The surface this nanobody covered on a bacterial phosphotyrosine protein phosphatase ran from a helix rich in histidines and charged residues, across the edge of a strand, to a hydrophobic patch near the C-terminus. All structures and outcomes here were computed, so any statement about binding describes a predicted interface that no experiment has tested.

The target sequence was: MKKVLMVCSGNLDRSPTAAMVLAEMCAPMWVASAGTERWAKNKVTQELLEEADIICVMEDAHHRHIHKQFGPEHASKVVVLDVPDNYVCWDADLVRILKPKIRAALGLPTSQ

The nanobody started as: QWQLVESGGGLVQAGGSLRLSCTASGFTSSLHYVGWYRQTAGNEREWVAFIFRDGGTYYADSVKGRFTISRDNAKNTVYLQMNSLKPEDTAVYYCATNRIVRLIAYKYWGQGTPVTVSS

Backbone model:
Amino acid sequence: MKKVLMVCSGNLDRSPTAAMVLAEMCAPMWVASAGTERWAKNKVTQELLEEADIICVMEDAHHRHIHKQFGPEHASKVVVLDVPDNYVCWDADLVRILKPKIRAALGLPTSQ
Amino acid sequence: QWQLVESGGGLVQAGGSLRLSCTASGFTSSLHYVGWYRQTAGNEREWVAFIFRDGGTYYADSVKGRFTISRDNAKNTVYLQMNSLKPEDTAVYYCATNRIVRLIAYKYWGQGTPVTVSS
Repeated sequence: MKKVLMVCSGNLDRSPTAAMVLAEMCAPMWVASAGTERWAKNKVTQELLEEADIICVMEDAHHRHIHKQFGPEHASKVVVLDVPDNYVCWDADLVRILKPKIRAALGLPTSQ
Repeated sequence: QWQLVESGGGLVQAGGSLRLSCTASGFTSSLHYVGWYRQTAGNEREWVAFIFRDGGTYYADSVKGRFTISRDNAKNTVYLQMNSLKPEDTAVYYCATNRIVRLIAYKYWGQGTPVTVSS
């Protein structure tokens, strides 16, 4: 079963929304969300990064942070979605932007 | 077809310099990163350097200050400038990137370019 970790800074808005979107798009799979900030709701850990087959981050800074904090082994599992910190959790515009970005990043087919 | 092709390896005396190139073809989107690795016989590939999509660079401690990674986006090419080479830098050098297809992460490697540093 595929394991996907969604990562943003605070784990308040972008990564929880991305996790929900992917879970609705795909067959049952492990999807979790975490944040890079020390005060994040659910912090990124070595254990989460090791469990994930793919790590989706919202910005390039998150990719660099994972490499710096946790080493080079995880960098090859990272893909950047390019989702700015301009939205609140569950925002309809955030969901609309996330769907095509998640499909492209994960090599999923275009929805019908 | 996706391809990474390394070039620029060769024989050089200790203290010398080489510039390696990694040229990407067949890619339709920006690479999230390009990494250089090296391998000696009987050992696992060792990470050497990364350059990220936004230009950030990182180096293994063993090469920091001597090696510089850079890229030319117009040519889809990443370079590794290797200065002050030591016999310990003798290895086959590989570039690598990732691609995700149907929720599977594939790591793509070039064929490798051998570097020999003589004392």

Numbering runs sequentially along each chain and follows no antibody scheme. At the start, the binder's CDR2 lay along the target helix bearing His63, Arg64 and His67, CDR1 reached the target strand at Val79 and Val80, and CDR3 extended to target Leu106 and Leu108. Each step made one mutation in the baseline, meaning the best design up to that point.

The first step was p.Leu103Val in CDR3. The leucine rested against target Lys2, Leu106 and Leu108, with a backbone hydrogen bond to Leu106. The variant scored below the baseline. It could not be placed reliably on the target, so its contacts were unknown, but the shorter, branched valine may have filled the hydrophobic patch less well.

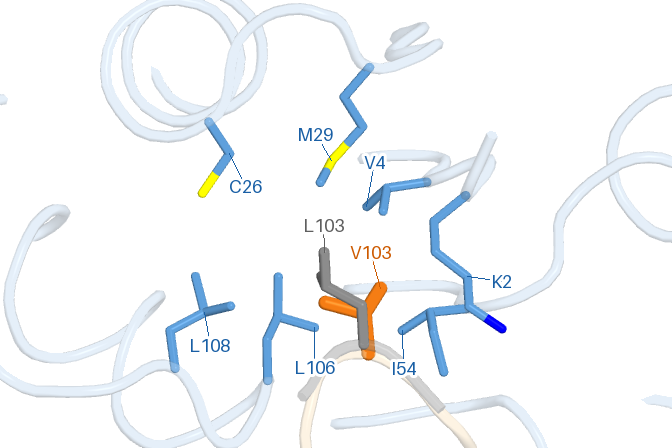
The site of p.Leu103Val, with the old side chain gray, the new one orange, and target residues, including Lys2, Leu106 and Leu108, blue. In every panel, a dashed line is a polar contact in that particular model; a bond that most other predictions lack is treated as absent in the text.

In CDR2, p.Phe52Thr replaced a ring that lay against target His63, Arg64 and His67. The calculation disfavored it and settled on no dependable binding geometry. A flat ring suits histidine faces and the long arginine side chain, and threonine probably could not reproduce that fit.

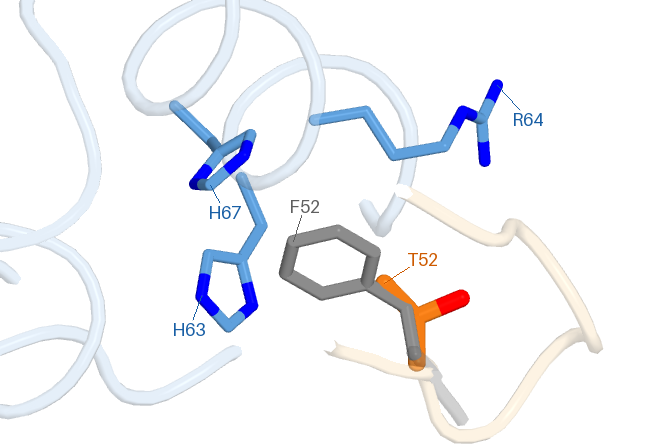
The p.Phe52Thr variant laid onto the earlier design's pose, beside target His63, Arg64 and His67.

With p.Phe52Ser, the same ring on those three helix residues gave way to serine. This came out behind in the prediction, again with an uncertain placement. A small polar group presumably left the helix face uncovered.

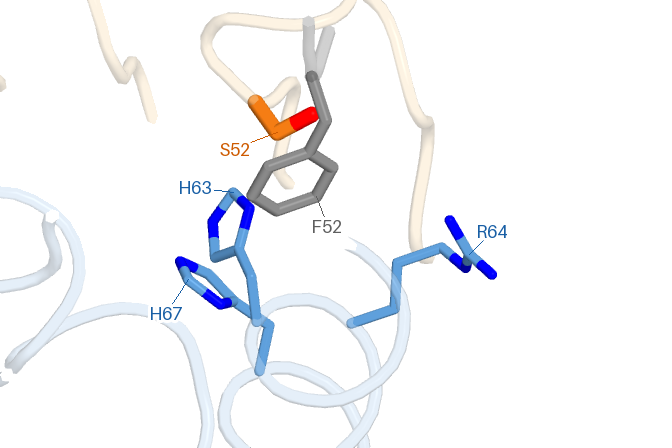
The p.Phe52Ser mutation with target His63, Arg64 and His67.

Next door, p.Arg53Thr changed an arginine that formed salt bridges with target Asp60 and Asp82 and leaned on Val80. The modelled interaction got weaker. No trustworthy pose emerged, though threonine has neither the charge nor the reach to join two carboxylates, which offered a likely explanation.

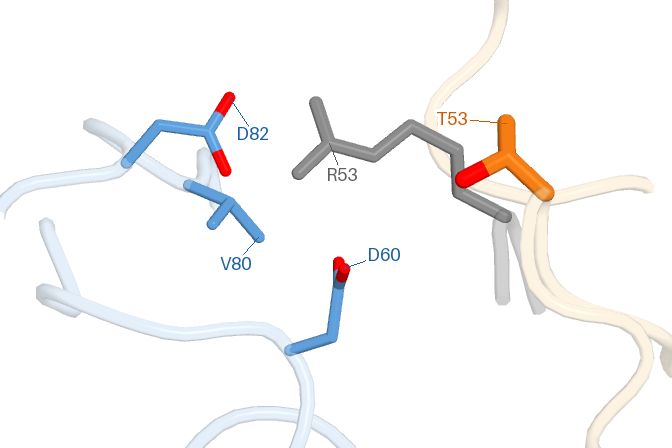
The p.Arg53Thr variant overlaid on the earlier design's pose, with target Asp60, Val80 and Asp82.

Back in CDR3, p.Leu103Trp exchanged the leucine lying on target Lys2, Leu106 and Leu108 for tryptophan. It ranked lower, and its position on the target was unresolved. Since a smaller and a larger hydrophobic residue had both lost ground, this patch seemed to select for shape as well as nonpolar character.

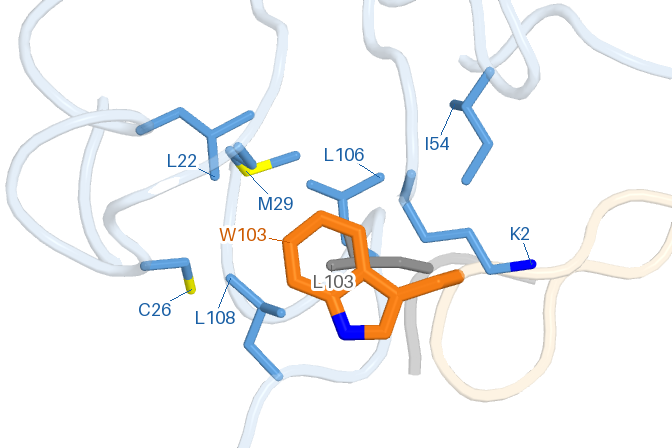
The p.Leu103Trp mutation among target residues including Met29, Ile54, Leu106 and Leu108.

Then p.Arg53Met put methionine in place of the arginine bridging target Asp60 and Asp82. The prediction put it behind the baseline, without a pose firm enough to inspect. Methionine keeps much of arginine's length but is neutral, which suggested that the positive charge mattered here.

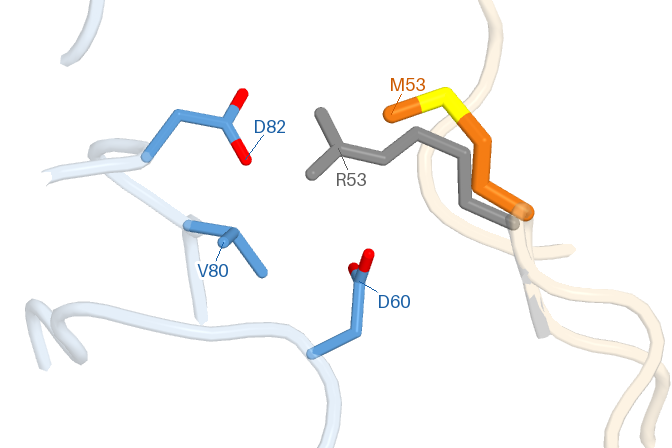
The p.Arg53Met variant set onto the earlier design's pose, near target Asp60, Val80 and Asp82.

The following step, p.Lys107Ala, shortened a CDR3 lysine that touched target Ser76. It scored above the starting design and became the baseline. Alanine made no lasting contact of its own. Binder Tyr33 shifted its packing from target Ser76 to Ala75, while binder His32 lost target Val79 and binder Arg53 lost target Val80. Removing the lysine may have let the loops settle differently, although these contacts did not clearly explain the gain.

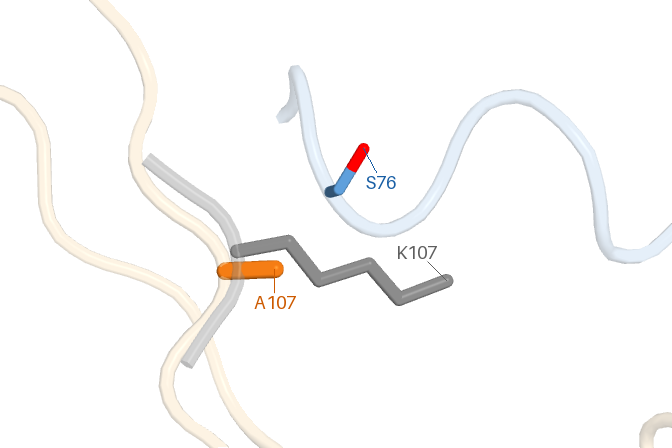
The p.Lys107Ala mutation next to target Ser76.

Also in CDR3, p.Arg102Gln altered a residue whose backbone was hydrogen-bonded to the backbone of target Leu106 and Gly107. The ranking hardly moved, and the baseline kept its arginine. Glutamine made the same bonds, presumably because main-chain pairing depended little on which of these side chains was attached.

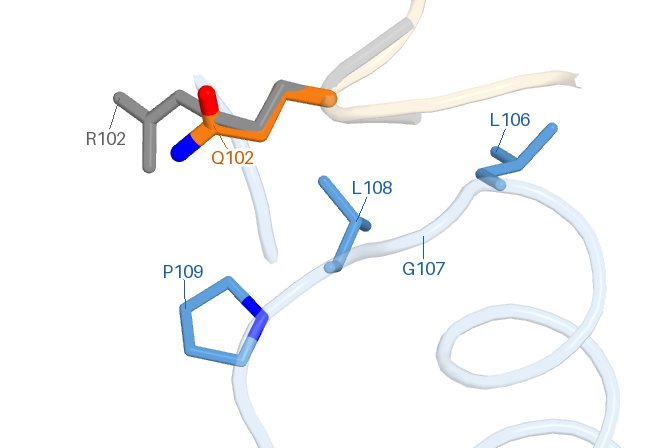
The p.Arg102Gln mutation alongside target Leu106, Gly107, Leu108 and Pro109.

The mutation p.Ala105Asn enlarged a CDR3 alanine that only grazed target Ser76 and Lys77. It was disfavored by the calculation. Asparagine gained a hydrogen bond to the backbone of target Ser76, and the packing that binder His32, Tyr33 and Arg53 had lost with p.Lys107Ala returned. However, binder Tyr33 came off target His63, and binder Phe52 and Asp54 stopped packing against target Arg64. The added bond apparently cost a more valuable fit along the helix.

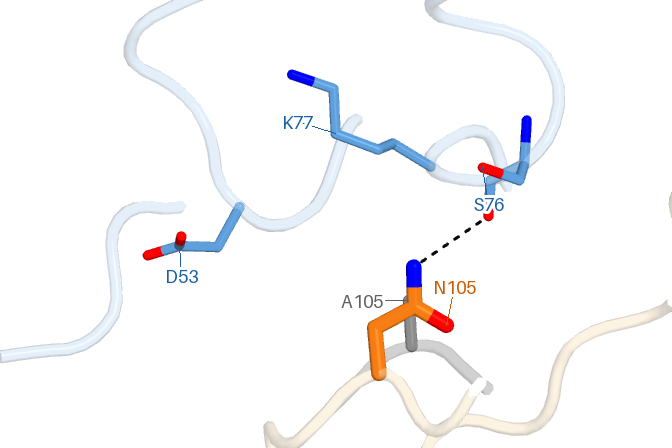
The p.Ala105Asn mutation with target Asp53, Ser76 and Lys77.

Next, p.Phe52Tyr added a hydroxyl to the ring seated on target His63, Arg64 and His67. This variant scored far below the baseline and yielded no reliable pose. An aromatic ring alone was evidently insufficient; perhaps the hydroxyl found neither room nor a hydrogen-bonding partner.

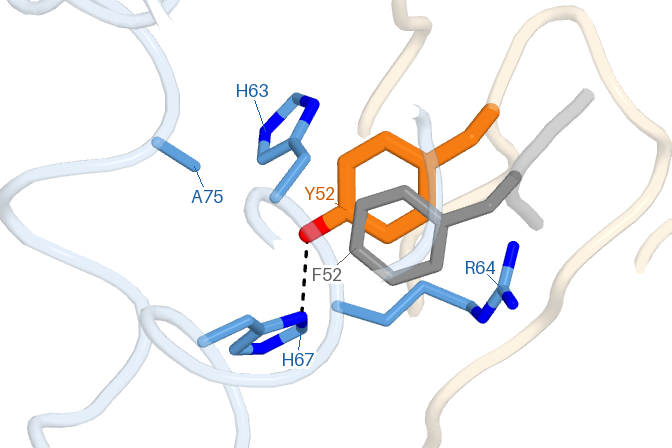
The p.Phe52Tyr mutation beside target His63, Arg64, His67 and Ala75.

Further along CDR2, p.Tyr58Asp swapped a tyrosine resting on target Arg64 and His67 for a short acid. The modelled interaction got stronger, and the mutation was carried forward. Aspartate hydrogen-bonded to target His67, formed a salt bridge with Lys68 and packed against both. Binder His32 also regained target Val79, and binder Arg53 packed against target Asp60 and Val80. A compact polar residue probably suited this basic stretch of helix better than the bulky ring.

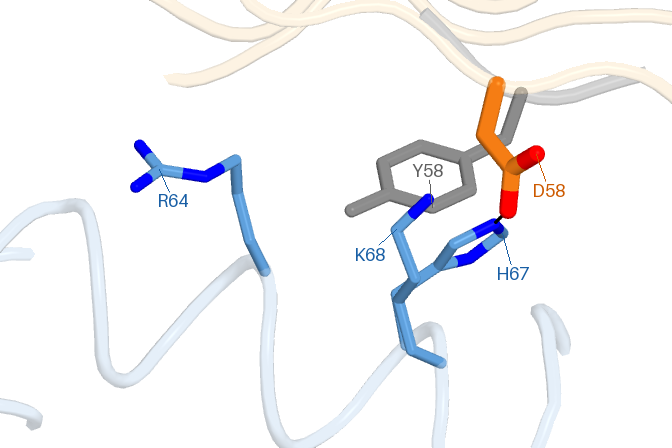
The p.Tyr58Asp mutation with target Arg64, His67 and Lys68.

That aspartate, engaged with target His67 and Lys68, was changed in turn by p.Asp58Ser. The two designs came out about level, so aspartate stayed. Serine kept the hydrogen bond and packing with target His67 but lost Lys68, and binder Leu103 lost a contact with target Met29. This suggested that the bond to histidine, or simply the smaller size, mattered more than the salt bridge.

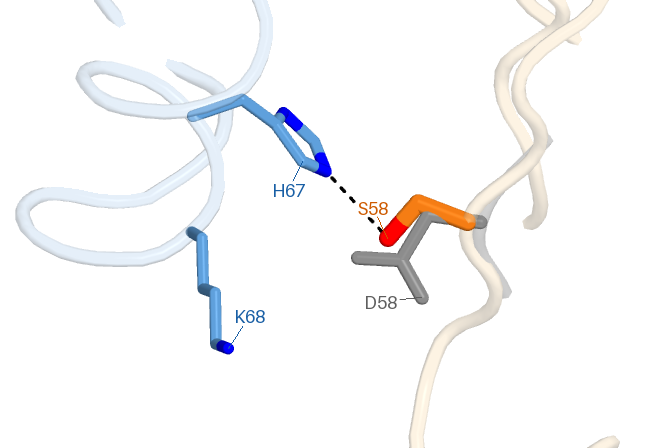
The p.Asp58Ser mutation facing target His67 and Lys68.

In CDR1, p.His32Arg replaced a histidine lying on target Val79 and Val80. The design ranked much lower. Arginine merely brushed target Val79 and Ala105, and its long, charged side chain was probably hard to accommodate beside this nonpolar part of the strand.

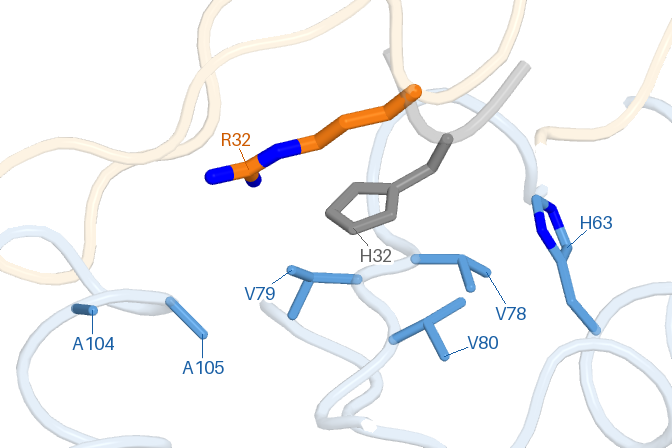
The p.His32Arg mutation near target residues including Val79, Val80 and Ala105.

The step after that, p.Thr57Gln, involved a CDR2 threonine with no persistent target contact. The prediction was essentially unchanged, and the baseline stood. Glutamine found no partner either. The salt bridge from binder Asp58 to target Lys68 disappeared, another sign that it contributed little.

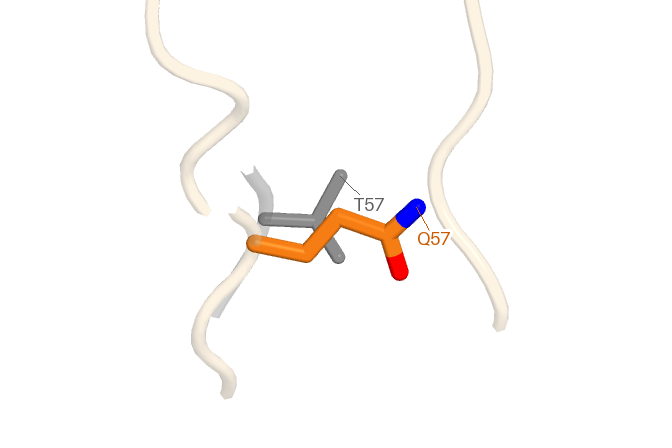
The p.Thr57Gln mutation, with no target residue near enough to be drawn.

With p.Arg53Tyr, a ring took the place of the arginine that paired with target Asp60 and Asp82 and packed against Asp60 and Val80. The modelled interaction became far weaker. Tyrosine only skimmed target Asp60, and both salt bridges were gone. Binder His32 left target Val79 and hydrogen-bonded to the two aspartates, while binder Tyr33 bonded to the backbone of target Ala75. Those bonds apparently could not replace the positive charge, which threonine and methionine had also lacked.

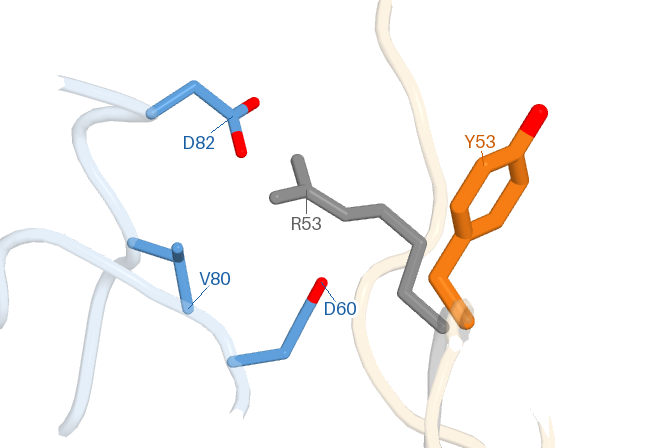
The p.Arg53Tyr mutation with target Asp60, Val80 and Asp82.

In CDR3, p.Tyr106Glu changed a tyrosine that made only glancing contact with target Ser76. The calculation showed no clear preference, and the mutation was not kept. Glutamate touched the same serine just as lightly, so the position was probably too peripheral for the change to matter.

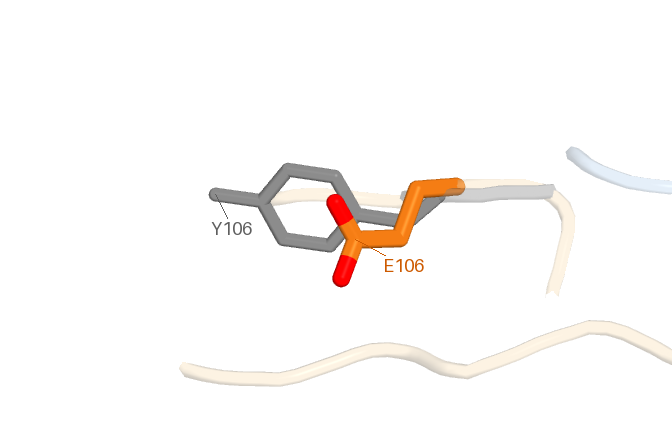
The p.Tyr106Glu mutation, with no target residue within drawing range.

Then came p.Ser29Leu, at a CDR1 serine that had no stable contact with the target. It came out ahead in the prediction and joined the baseline. Leucine made no stable contact either, but binder Tyr33 gained hydrogen bonds to the backbone of target Ala75 and Ser76, while binder His32 drew away from target Val79 and Val80. The benefit was probably indirect, perhaps through a change in how CDR1 sat.

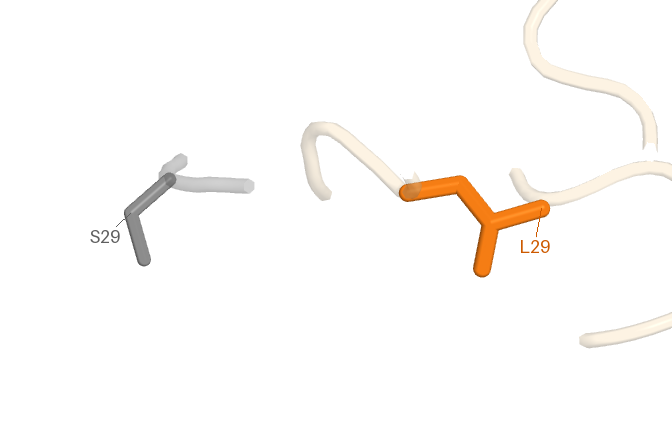
The p.Ser29Leu mutation, with the old binder laid onto the new pose and no target residue close enough to show.

On this baseline, p.Phe52Thr was tried again, with the ring still lying on target His63, Arg64 and His67. It ranked far lower. Threonine held on to target Arg64 alone, and binder Tyr33 picked up packing against target Ser76. Losing both histidines was the likely cost, in keeping with a site that closely matched phenylalanine.

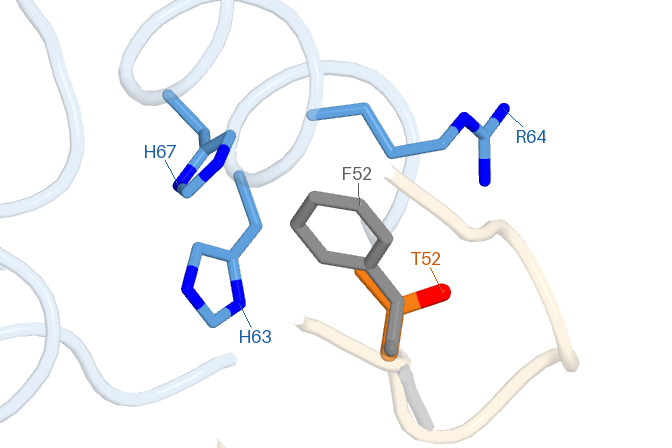
The p.Phe52Thr mutation shown with target His63, Arg64 and His67.

In CDR1, p.Tyr33Asn replaced the tyrosine that packed against target His63 and Ala75 and hydrogen-bonded to the backbone of Ala75 and Ser76. The calculation strongly disfavored it. Asparagine touched and hydrogen-bonded to target His63 but reached neither of the other residues. It seemed too short to span the two parts of the surface that tyrosine had joined.

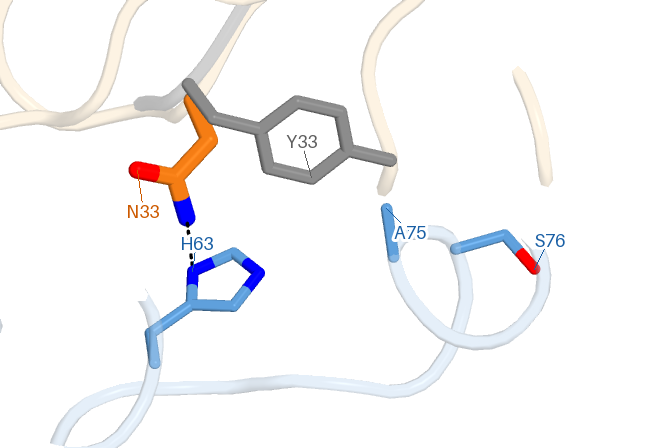
The p.Tyr33Asn mutation with target His63, Ala75 and Ser76.

The best design overall was p.Ser29Leu + p.Tyr58Asp + p.Lys107Ala. It ranked far higher than the start, and its interface was predicted with confidence.

Its sequence was: QWQLVESGGGLVQAGGSLRLSCTASGFTLSLHYVGWYRQTAGNEREWVAFIFRDGGTDYADSVKGRFTISRDNAKNTVYLQMNSLKPEDTAVYYCATNRIVRLIAYAYWGQGTPVTVSS

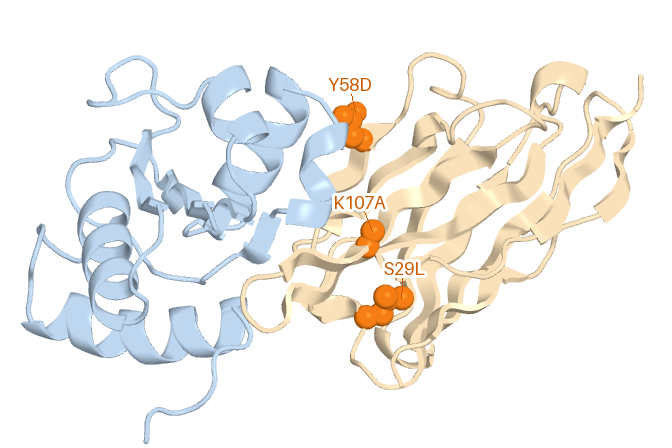
The whole final complex, with the target pale blue, the binder pale orange, and the side chains that differ from the start as orange spheres.

So what did this target want from a binder? The predictions favored four anchoring side chains on the nanobody. Phe52 laid a plain aromatic ring on target His63, Arg64 and His67. Arg53 carried a long, positive side chain to target Asp60 and Asp82. Tyr33 combined packing on target His63 with hydrogen bonds to the backbone of Ala75 and Ser76. Leu103 fitted a medium-sized aliphatic group among target Met29, Ile54, Leu106 and Leu108.

Around them, binder Trp47 and Phe50 covered target His67, binder Asn98 bonded to the backbone of target Ser76 and Val78, and binder Ile100 lay on target Ile54, Val79 and Leu106. These were never varied, so their importance was untested. Binder position 102 paired through its backbone with either arginine or glutamine.

Elsewhere on the binder, the calculation preferred a small hydrogen-bonding residue at 58, either aspartate or serine, along with alanine over lysine at 107 and leucine over serine at 29, two positions that seemed to act indirectly. The changes to avoid, as far as the predictions went, were shrinking Phe52 or giving it a hydroxyl, removing the charge at 53, resizing Leu103, shortening Tyr33, placing arginine at 32, and gaining a hydrogen bond with asparagine at 105 at the expense of packing on the target helix.